# A nanobody against a Lichenihabitans protein-L-isoaspartate O-methyltransferase family protein

## The site

The chosen site on this methyltransferase family protein posed a mixed chemical problem. It placed the polar backbone of a β-strand beside leucine, isoleucine and proline side chains, with acidic residues scattered among them. A nanobody (VHH) had to cover the nonpolar surface while leaving the polar groups with partners or access to water. All structures and binding effects described here were predicted by computation, and none was measured.

Target sequence: MTWSLPPGIVDRDDPERRSAEATASFLLRLRASGIRDLALLRAMEAVPRAIFVPHRYADLAGRDIALPIGCGQTMPEPSFVASVLEALSCTPQCRVLEVGAGTGYTTAILSRLVRDVVAMERFQDLAIEACARLDRLGITNATIDWEDGLDPHQKLGSFDRIVVHAGLDEAPLSLLGRLAPGGTLIYAENLASTQERRRSQTLMRITLDRDGGPLETAIRPSRLQGACKGRSAVL

Starting nanobody: EVQLQASGGGLVQAGGSLRLSCAASRSISDFNQFGWYRQAPGKQRELVASILRGNFEYYPDSVKGRFAISRDNAENTVYLQMNSLKPEDTAVYYCNTISRDGEQFWGQGTQVTVSS

Here is the predicted structure of the unmutated complex.
């Protein structure tokens, strides 16, 4: 026989109930922002953001806000991450190259959506910490290498999906050469400065169409940090 | 909104060359990509060259090595250099562009006729 609270009484302080309510609220905010991909929503439900944020921001992990992380970097808000991944349009058969793994949050979400992920992070401390988080979560189909990821080793072959989490001044030609037929590449393009208030940056998608030709379209505004070549052992 | 004007078509013997031009009514740096398509009588329109903002070029196998797309941002013009022309290259050639929002704009066609 199970014992429970009297009928009609809800224990609002139950930690598991509060966690479930926070998760449901998080998913509702993602849907309100326009995210419709059910597989993506399930993957984001399964990957708690709190594991990937710095401890001092743990109470903000459920909020749709960007947060500062180590090495002077920033992790984007969950709705932006979701919009990027929805536009990437992954399938369980995809092999993904991720440039700019950061905390490993997006890497962990991708690991639930695709066959395998090769992720690259130029900052050594971020790569080490992200690897540790993936290990703690038991993720075996994703790797994080300490590399800038802008010209990946030829032995890695081709990828069905490529995502670059950094601003670039132009389409990344070397990464395009690694895109498999029918593939999709997403990157953020820095636009030339104007006399307006601030520089703008746009999330771009390149797809290979049914004729094998590329099609590039803009998806949304973005504010990712700029890419740098090379590895960094320090902040 | 952009207006595209294709020109440079004509009659040429097999093995010859032609250069098509596609002049844009505004800066071509505002657009994600440009393409050249062709349509022969009774056939569907097909892509023969594409150039992205980052200068990535694409060609189908039927023209690879013979056709070259290029652009001149200062003159707001995109070119198609067609070499080693064959009678099967005979078609009306169209240029197009795709805006940053994904909207396509098409130029009027220019006739290319390759005699055997």
């Amino acid at each position: 026989m199970t014992w429970s609270l009297p009928p009609g009484i809800v224990d609002r302080d139950d930690p598991e109930r509060r966690s479930a309510e926070a998760t449901a609220s998080f998913l509702l905010r993602l849907r309100a922002s326009g995210i419709r991909d059910l597989a993506l929503l399930r993957a984001m439900e399964a990957v708690p953001r709190a594991i990937f944020v710095p401890h001092r921001y743990a109470d903000l992990a459920g909020r749709d806000i960007a947060l500062p992380i180590g090495c002077g970097q920033t992790m984007p808000e969950p709705s932006f991450v979701a919009s990027v991944l929805e536009a990437l349009s992954c399938t369980p058969q995809c092999r993904v190259l991720e440039v700019g793994a950061g905390t490993g949050y997006t890497t962990a979400i991708l690991s639930r959506l695709v066959r395998d992920v090769v992720a690259m992070e130029r900052f050594q401390d971020l790569a080490i910490e992200a690897c540790a988080r993936l290990d703690r979560l038991g993720i075996t189909n994703a790797t994080i290498d300490w590399e800038d990821g802008l010209d990946p080793h030829q032995k890695l072959g081709s990828f069905d999906r490529i995502v670059v989490h950094a601003g670039l001044d132009e389409a990344p030609l070397s990464l395009l050469g690694r895109l498999a037929p029918g593939g999709t590449l997403i990157y953020a393009e820095n636009l030339a400065s104007t006399q307006e208030r601030r520089r703008s940056q746009t999330l771009m998608r390149i797809t290979l169409d049914r004729d094998g030709g590329p099609l590039e379209t803009a998806i949304r505004p973005s504010r990712l940090q700029g890419a740098c070549k090379g590895r960094s052992a320090v902040l | 909104e952009v207006q595209l004007q294709a020109s440079g078509g004509g009659l040429v013997q097999a093995g010859g060359s032609l250069r098509l031009s596609c002049a844009a009514s505004r800066s071509i740096s505002d657009f994600n990509q440009f393409g050249w398509y062709r349509q022969a009588p009774g056939k569907q329109r097909e892509l023969v060259a594409s150039i992205l903002r980052g200068n990535f070029e694409y060609y189908p196998d039927s023209v690879k090595g013979r056709f070259a797309i290029s652009r001149d941002n200062a003159e707001n013009t995109v070119y198609l250099q067609m070499n080693s022309l064959k009678p099967e290259d005979t078609a009306v050639y169209y240029c197009n562009t795709i805006s940053r929002d994904g909207e396509q704009f098409w130029g009027q066609g220019t006739q290319v006729t390759v005699s055997s």

Numbering runs sequentially along each chain and follows no antibody convention.

In the starting model, the binder's CDR1 residues Asn32 and Gln33 hydrogen-bonded to the target's backbone along Pro214–Glu216. In CDR2, Leu52 lay against target Ile206 and Pro214, Phe56 covered Leu173 and Leu176, and Tyr58 reached Asp211–Pro214. In CDR3, Ile98 rested on target Leu215. Binder Arg53 and Arg100 both formed salt bridges with target Glu189.

Each design was built from the parent sequence, meaning the best one up to that point, and compared with it.

## The Gly212–Pro214 stretch and the neighbouring helix

Summed up in a word, N32T+Y58H was predicted to be better, and by a wide margin. In CDR1, Thr32 kept the contact and backbone hydrogen bond that Asn32 had made with target Glu216. In CDR2, His58 covered Gly212, Gly213 and Pro214 as tyrosine had, but its hydrogen bond went to the backbone of Gly212 instead of Asp211. Glycines leave the backbone exposed, which may suit a compact, polar ring, although neither substitution could be credited alone. This design became the parent sequence.

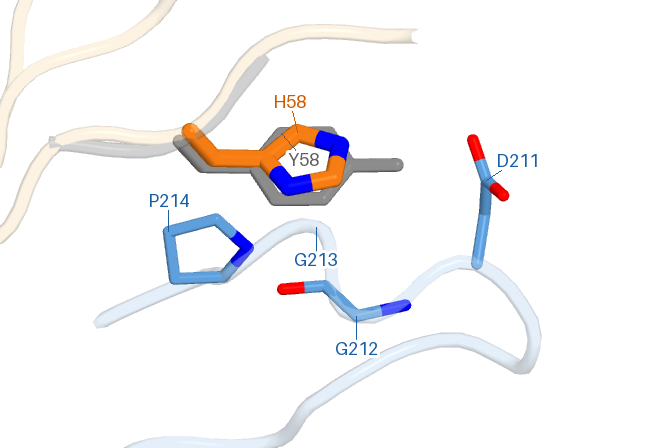
Y58H beside target Asp211, Gly212, Gly213 and Pro214, with the old side chain gray, the new one orange and the target's residues blue. In every panel, a dashed line is a polar contact in that particular model; the text counts only contacts that most of the models share.

H58Q+G102M was flagged for a large predicted loss of affinity. The complex could not be modelled reliably, so the new contacts were unknown. Glutamine can form hydrogen bonds but lacks the ring that His58 laid over target Gly212–Pro214. Methionine also added bulk in CDR3, where Gly102 had only grazed target Thr217. Either could have been responsible.

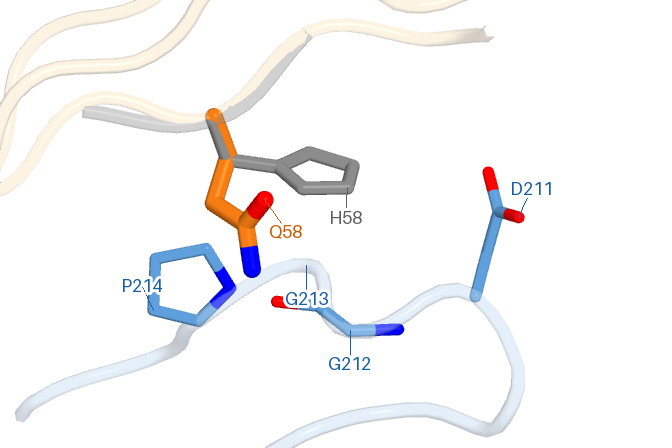
H58Q laid onto the earlier design's pose, with target Asp211, Gly212, Gly213 and Pro214.

Edited by F56Q+R100N, the binder was expected to bind much less strongly. Phe56 had covered target Leu173, Leu176 and Pro214, whereas Gln56 lay by Glu170, Ala171 and Leu173 and hydrogen-bonded to the Ala171 backbone. Asn100 kept none of arginine's contacts with Glu189, Met204 and Ala218.

The whole binder shifted. Its framework residues Tyr37, Arg45 and Leu47 met target Asp211, while Thr32 left Glu216 and Gln33 came off Leu215. The new contacts apparently could not make up for losing an aromatic ring and a charge together.

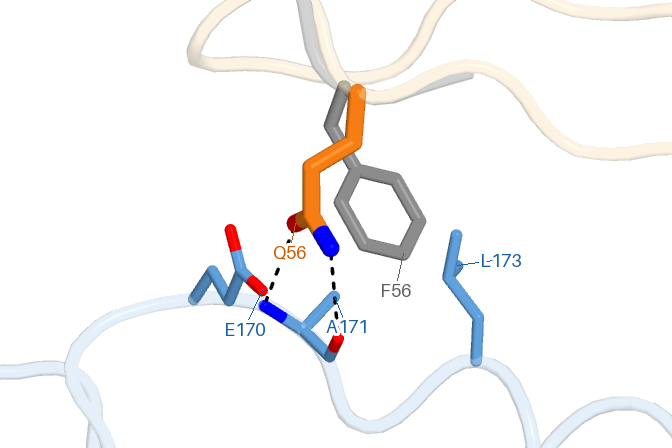
F56Q with target Glu170, Ala171 and Leu173, the old binder laid onto the new pose.

## The Ala171 rim and the Glu216 strand

The G54W+H58D variant's predicted engagement with the target faded sharply. No trustworthy pose emerged. Gly54 in CDR2 had just brushed target Ala171 and Leu173, and tryptophan may have been too large for that space. Aspartate replaced the His58 ring with a negative charge near backbone carbonyls and target Asp211, a plausible source of repulsion.

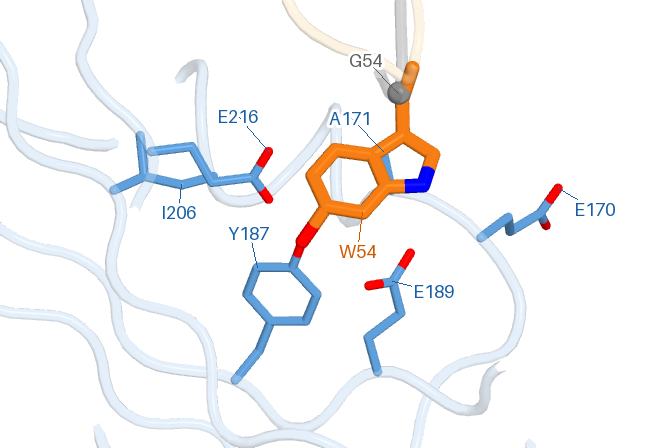
G54W among target Glu170, Ala171, Tyr187, Glu189, Ile206 and Glu216.

According to the model, G54L+R100P likely diminished binding severely. The binder again had no dependable placement. Proline could not replace the salt bridge from Arg100 to target Glu189, and its lack of an amide hydrogen may have disrupted backbone pairing with Ala218. Leucine could also have crowded the rim at Ala171.

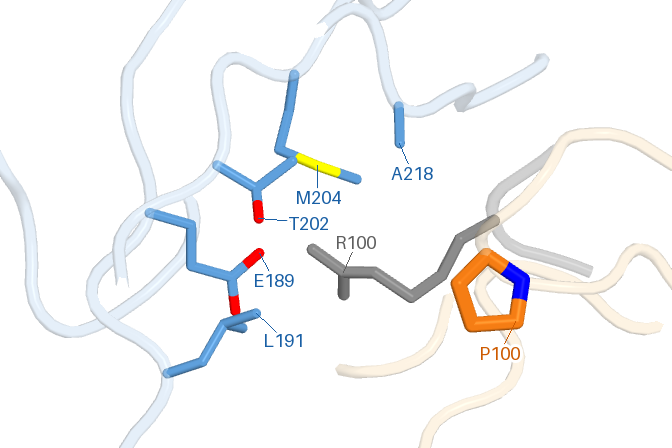
R100P with target Glu189, Leu191, Thr202, Met204 and Ala218.

Owing to T32E+S99T, the modelled complex weakened greatly. Its geometry was too uncertain to show contacts. Thr32 had sat against target Glu216, so a glutamate there would probably have brought like charges together. The second substitution added a methyl group in CDR3, where Ser99 had only skimmed the same target residue. The parent sequence was unchanged.

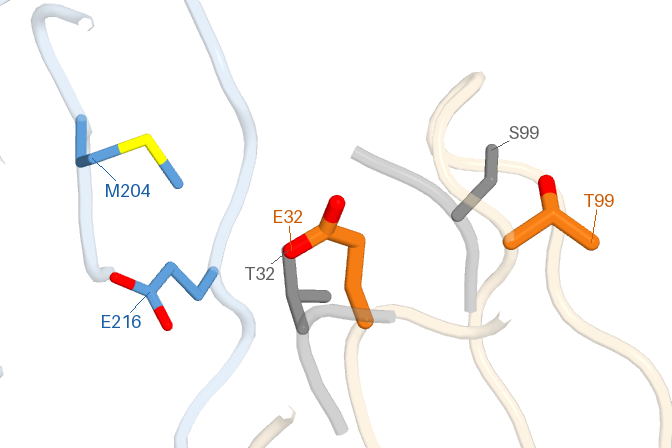
T32E+S99T near target Met204 and Glu216.

In a word, the prediction for G54A+E103R was better. Like glycine, Ala54 made only slight contact with target Ala171 and Leu173, and CDR3 position 103 had no lasting contact as either residue. Elsewhere, binder Arg53 gained a salt bridge to target Glu216. The charge reversal may have suited the acidic site from a distance, or alanine may have steadied CDR2, but the local contacts did not explain the gain. Both substitutions were carried forward.

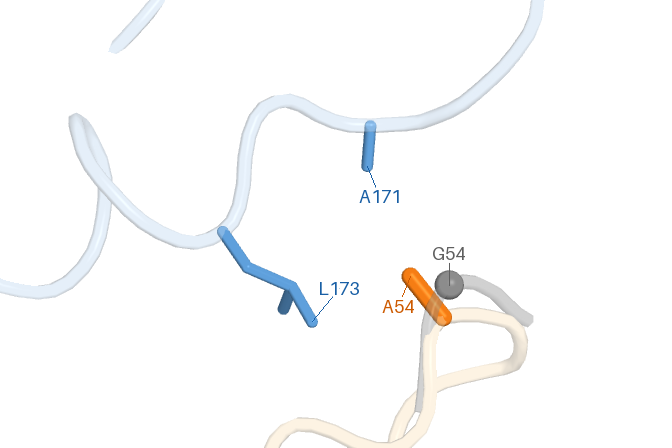
G54A next to target Ala171 and Leu173.

## Glu189 and the Pro214–Glu216 backbone

Q33N+R100K was flagged as a possible no-op for predicted affinity. Asn33 reproduced glutamine's hydrogen bonds to the backbone of target Pro214 and Glu216, along with its contact with Leu215. Lys100 kept the Glu189 salt bridge and the backbone pairing with Ala218, and also lay against Met204. Binder Arg53 picked up a hydrogen bond to target Tyr187. Preserving the amide and the positive charge seemed sufficient, but with no clear gain the parent sequence stayed.

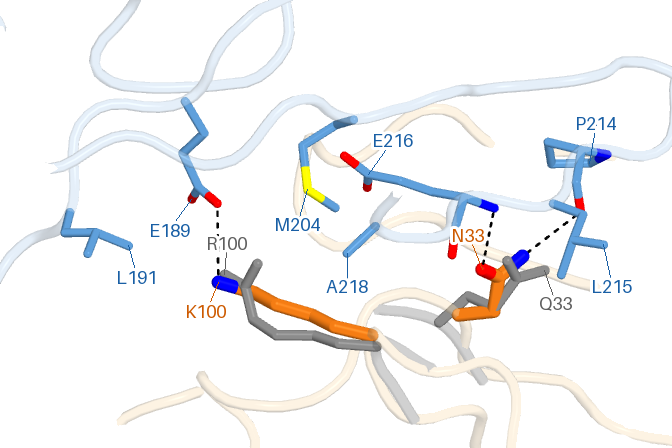
Q33N+R100K with target Glu189, Met204, Pro214, Leu215, Glu216 and Ala218.

With Q33P+L52Y, the binder was predicted to hold the target far less strongly. The model gave no credible arrangement of the chains. Proline removed the side-chain amide with which Gln33 could bond to the target's strand, and it may have distorted CDR1. Tyrosine was possibly too large for the nonpolar space that Leu52 occupied against target Ile206 and Pro214.

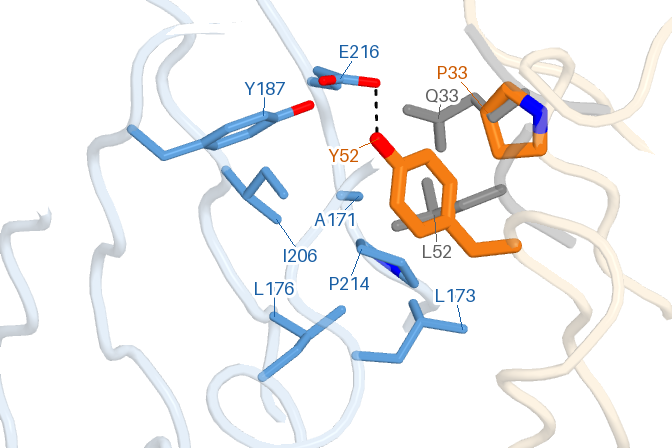
Q33P+L52Y with target Leu173, Leu176, Ile206, Pro214 and Glu216.

For T32N+R100V, computed engagement with the target dropped steeply. The restored Asn32 only grazed target Met204, Glu216 and Thr217, without threonine's backbone hydrogen bond. Val100 still paired with the Ala218 backbone and touched that residue, but the Glu189 salt bridge was gone. Binder Leu52 also left target Ile206, and Arg53 lost its bridge to Glu216. Asn32 had made its hydrogen bond in the starting model, so the missing charge at position 100 may have loosened the wider interface.

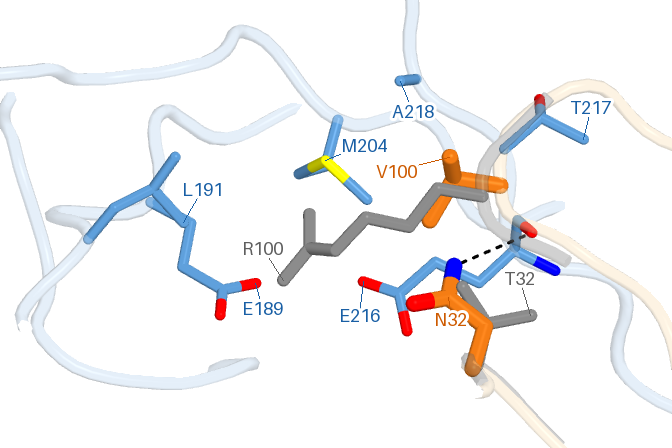
T32N+R100V with target Glu189, Met204, Glu216, Thr217 and Ala218.

## CDR2 at the Leu173–Gly177 helix, and CDR1 and CDR3 at the strand

From what the model showed, N55G+F56W likely enhanced binding. Trp56 kept phenylalanine's contacts with target Leu173, Leu176 and Pro214 and extended to Gly177, where the absence of a side chain left room on the helix. Asn55 had made no persistent contact, while Gly55 lightly touched Leu173. The larger ring probably buried more nonpolar surface, and glycine may have eased the CDR2 turn. The pair became the new parent sequence, even though binder Arg53 lost its salt bridge to target Glu216.

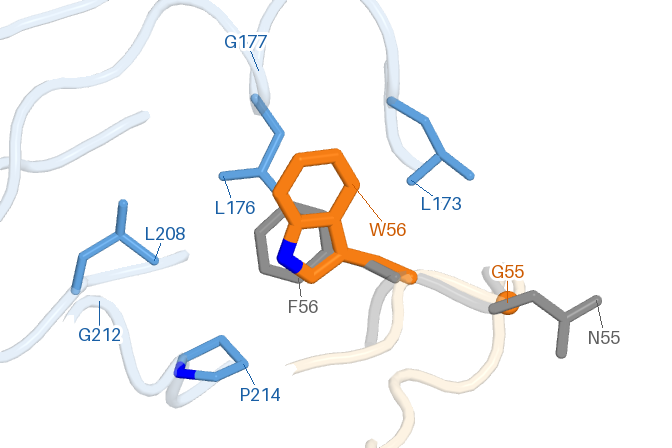
N55G+F56W with target Leu173, Leu176, Gly177 and Pro214.

As a result of T32Y+A54V, the complex was predicted to weaken considerably. Tyr32 lay against target Met204 and Glu216 but lacked threonine's backbone hydrogen bond, and binder Arg100 lost contact with Met204. The ring may have displaced it. Val54 met the same target residues, Ala171 and Leu173, that Ala54 by then rested against, so its extra bulk reached nothing new.

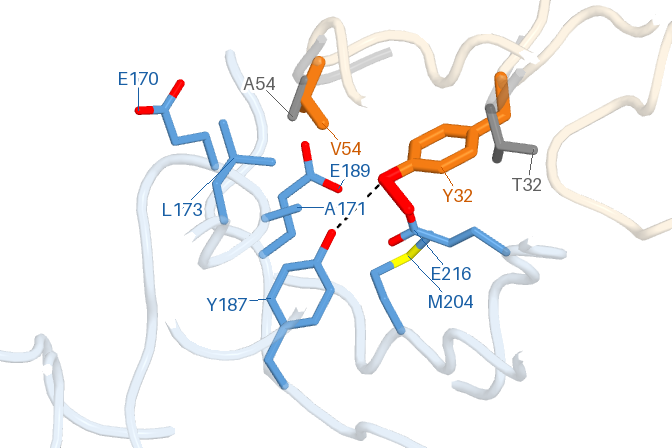
T32Y+A54V with target Ala171, Leu173, Met204 and Glu216.

Put in a word, Q33R+G102D was computed to be worse, and markedly so. The binder's position could not be resolved. Despite the site's acidity, arginine may have been too long to reproduce the bonds from Gln33 to the target's Pro214 and Glu216 backbone. Aspartate at position 102 also added negative charge near the strand and may have restricted CDR3.

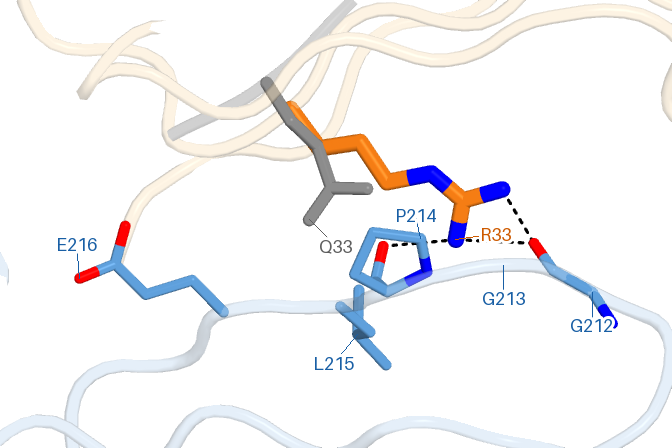
Q33R beside target Gly212, Gly213, Pro214, Leu215 and Glu216.

A54Y+W56Y was flagged for a substantial loss of modelled affinity. Tyr54 added target Pro172 to alanine's contacts, but Tyr56 retained only Leu176 and Pro214, giving up Leu173 and Gly177. Binder Arg53 gained a hydrogen bond to target Tyr187 and recovered its bridge to Glu216. This suggested that covering the helix mattered more than those polar contacts, although crowding by Tyr54 could also have contributed.

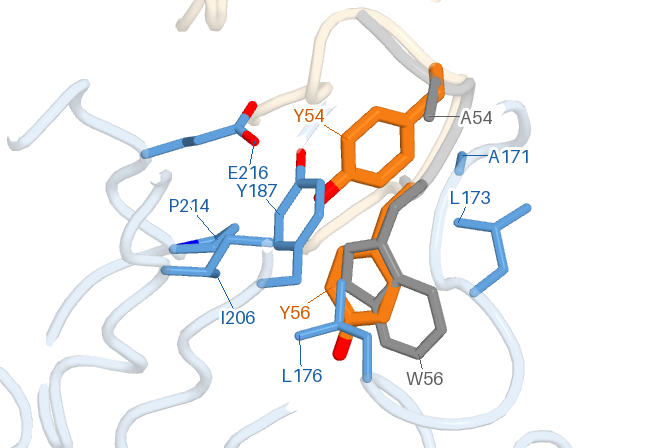
A54Y+W56Y with target Ala171, Leu173, Leu176, Pro214 and Glu216.

Carrying Q33Y+G102I, the binder was expected to bind far more weakly. No convincing complex was obtained. Tyrosine put a rigid ring where the Gln33 amide had met the target's backbone, and isoleucine put a branched side chain near target Thr217. Every substitution of Gly102 had accompanied another at an interface position, so its own effect remained unknown.

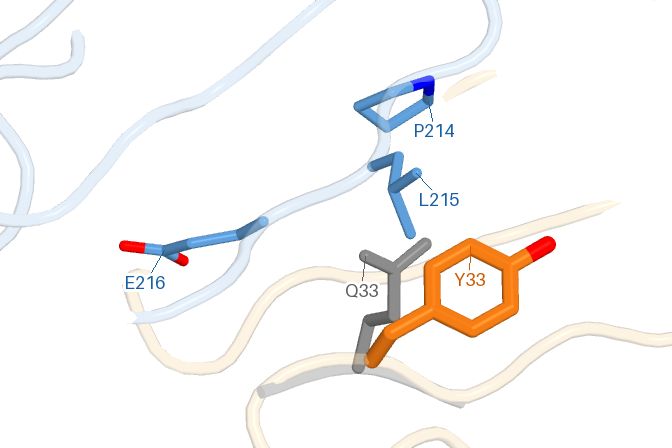
Q33Y laid onto the earlier design's pose, with target Pro214, Leu215 and Glu216.

The T32F+R100W variant's modelled engagement fell away steeply. Its pose was also unreliable. Phenylalanine had no side-chain group to hydrogen-bond with the target's Glu216 backbone, and tryptophan had no charge to offer Glu189. Both rings may also have competed for space near target Met204.

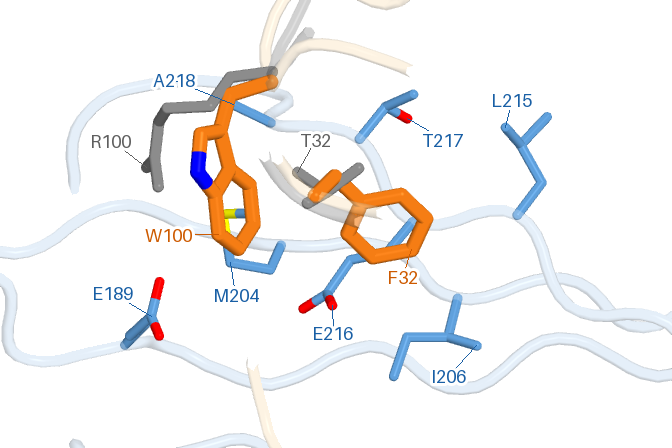
T32F+R100W laid onto the earlier design's pose, with target Glu189, Met204, Glu216 and Ala218.

## What the target wants from a binder

The best design carried N32T+G54A+N55G+F56W+Y58H+E103R. It had a confidently modelled interface and was predicted to be far better than the starting nanobody.

Final nanobody: EVQLQASGGGLVQAGGSLRLSCAASRSISDFTQFGWYRQAPGKQRELVASILRAGWEHYPDSVKGRFAISRDNAENTVYLQMNSLKPEDTAVYYCNTISRDGRQFWGQGTQVTVSS

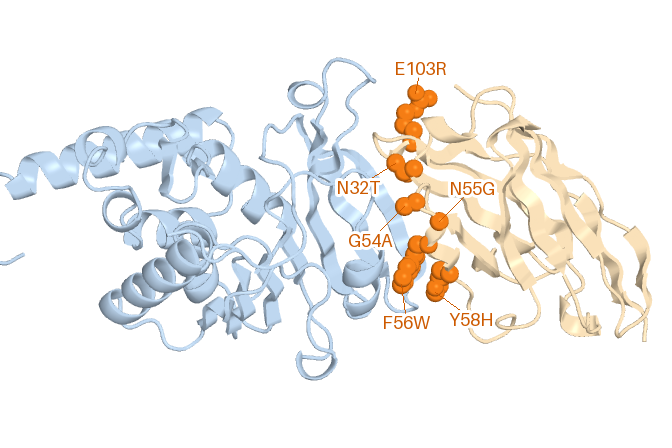
The whole final complex, with the target pale blue, the binder pale orange and the side chains that differ from the start as orange spheres.

Because substitutions came in pairs, preferences at single positions remained inferences. Along the target's Pro214–Glu216 backbone, the predictions favored compact hydrogen-bonding side chains on the binder: threonine at 32 and glutamine or asparagine at 33. At binder position 100 they favored arginine or lysine, facing target Glu189. Binder Arg53 also bridged to Glu189, while Leu52 and Ile98 supplied nonpolar contacts with target Ile206, Pro214 and Leu215.

On the helix side, the predictions favored tryptophan at binder position 56, spanning target Leu173 to Gly177, with small residues at 54 and 55. Histidine at 58 suited target Gly212–Pro214, where the final model kept its ring contact but not its hydrogen bond. Arg103 was retained without a direct role at the interface.

The predictions disfavored designs with aromatic residues at 32 or 33, acids at 32 or 58, anything larger than alanine at 54, or no positive charge at 100. Extra contacts elsewhere did not rescue designs that gave up the strand hydrogen bonds, the pairing of position 100 with Glu189, or the aromatic cover on the helix.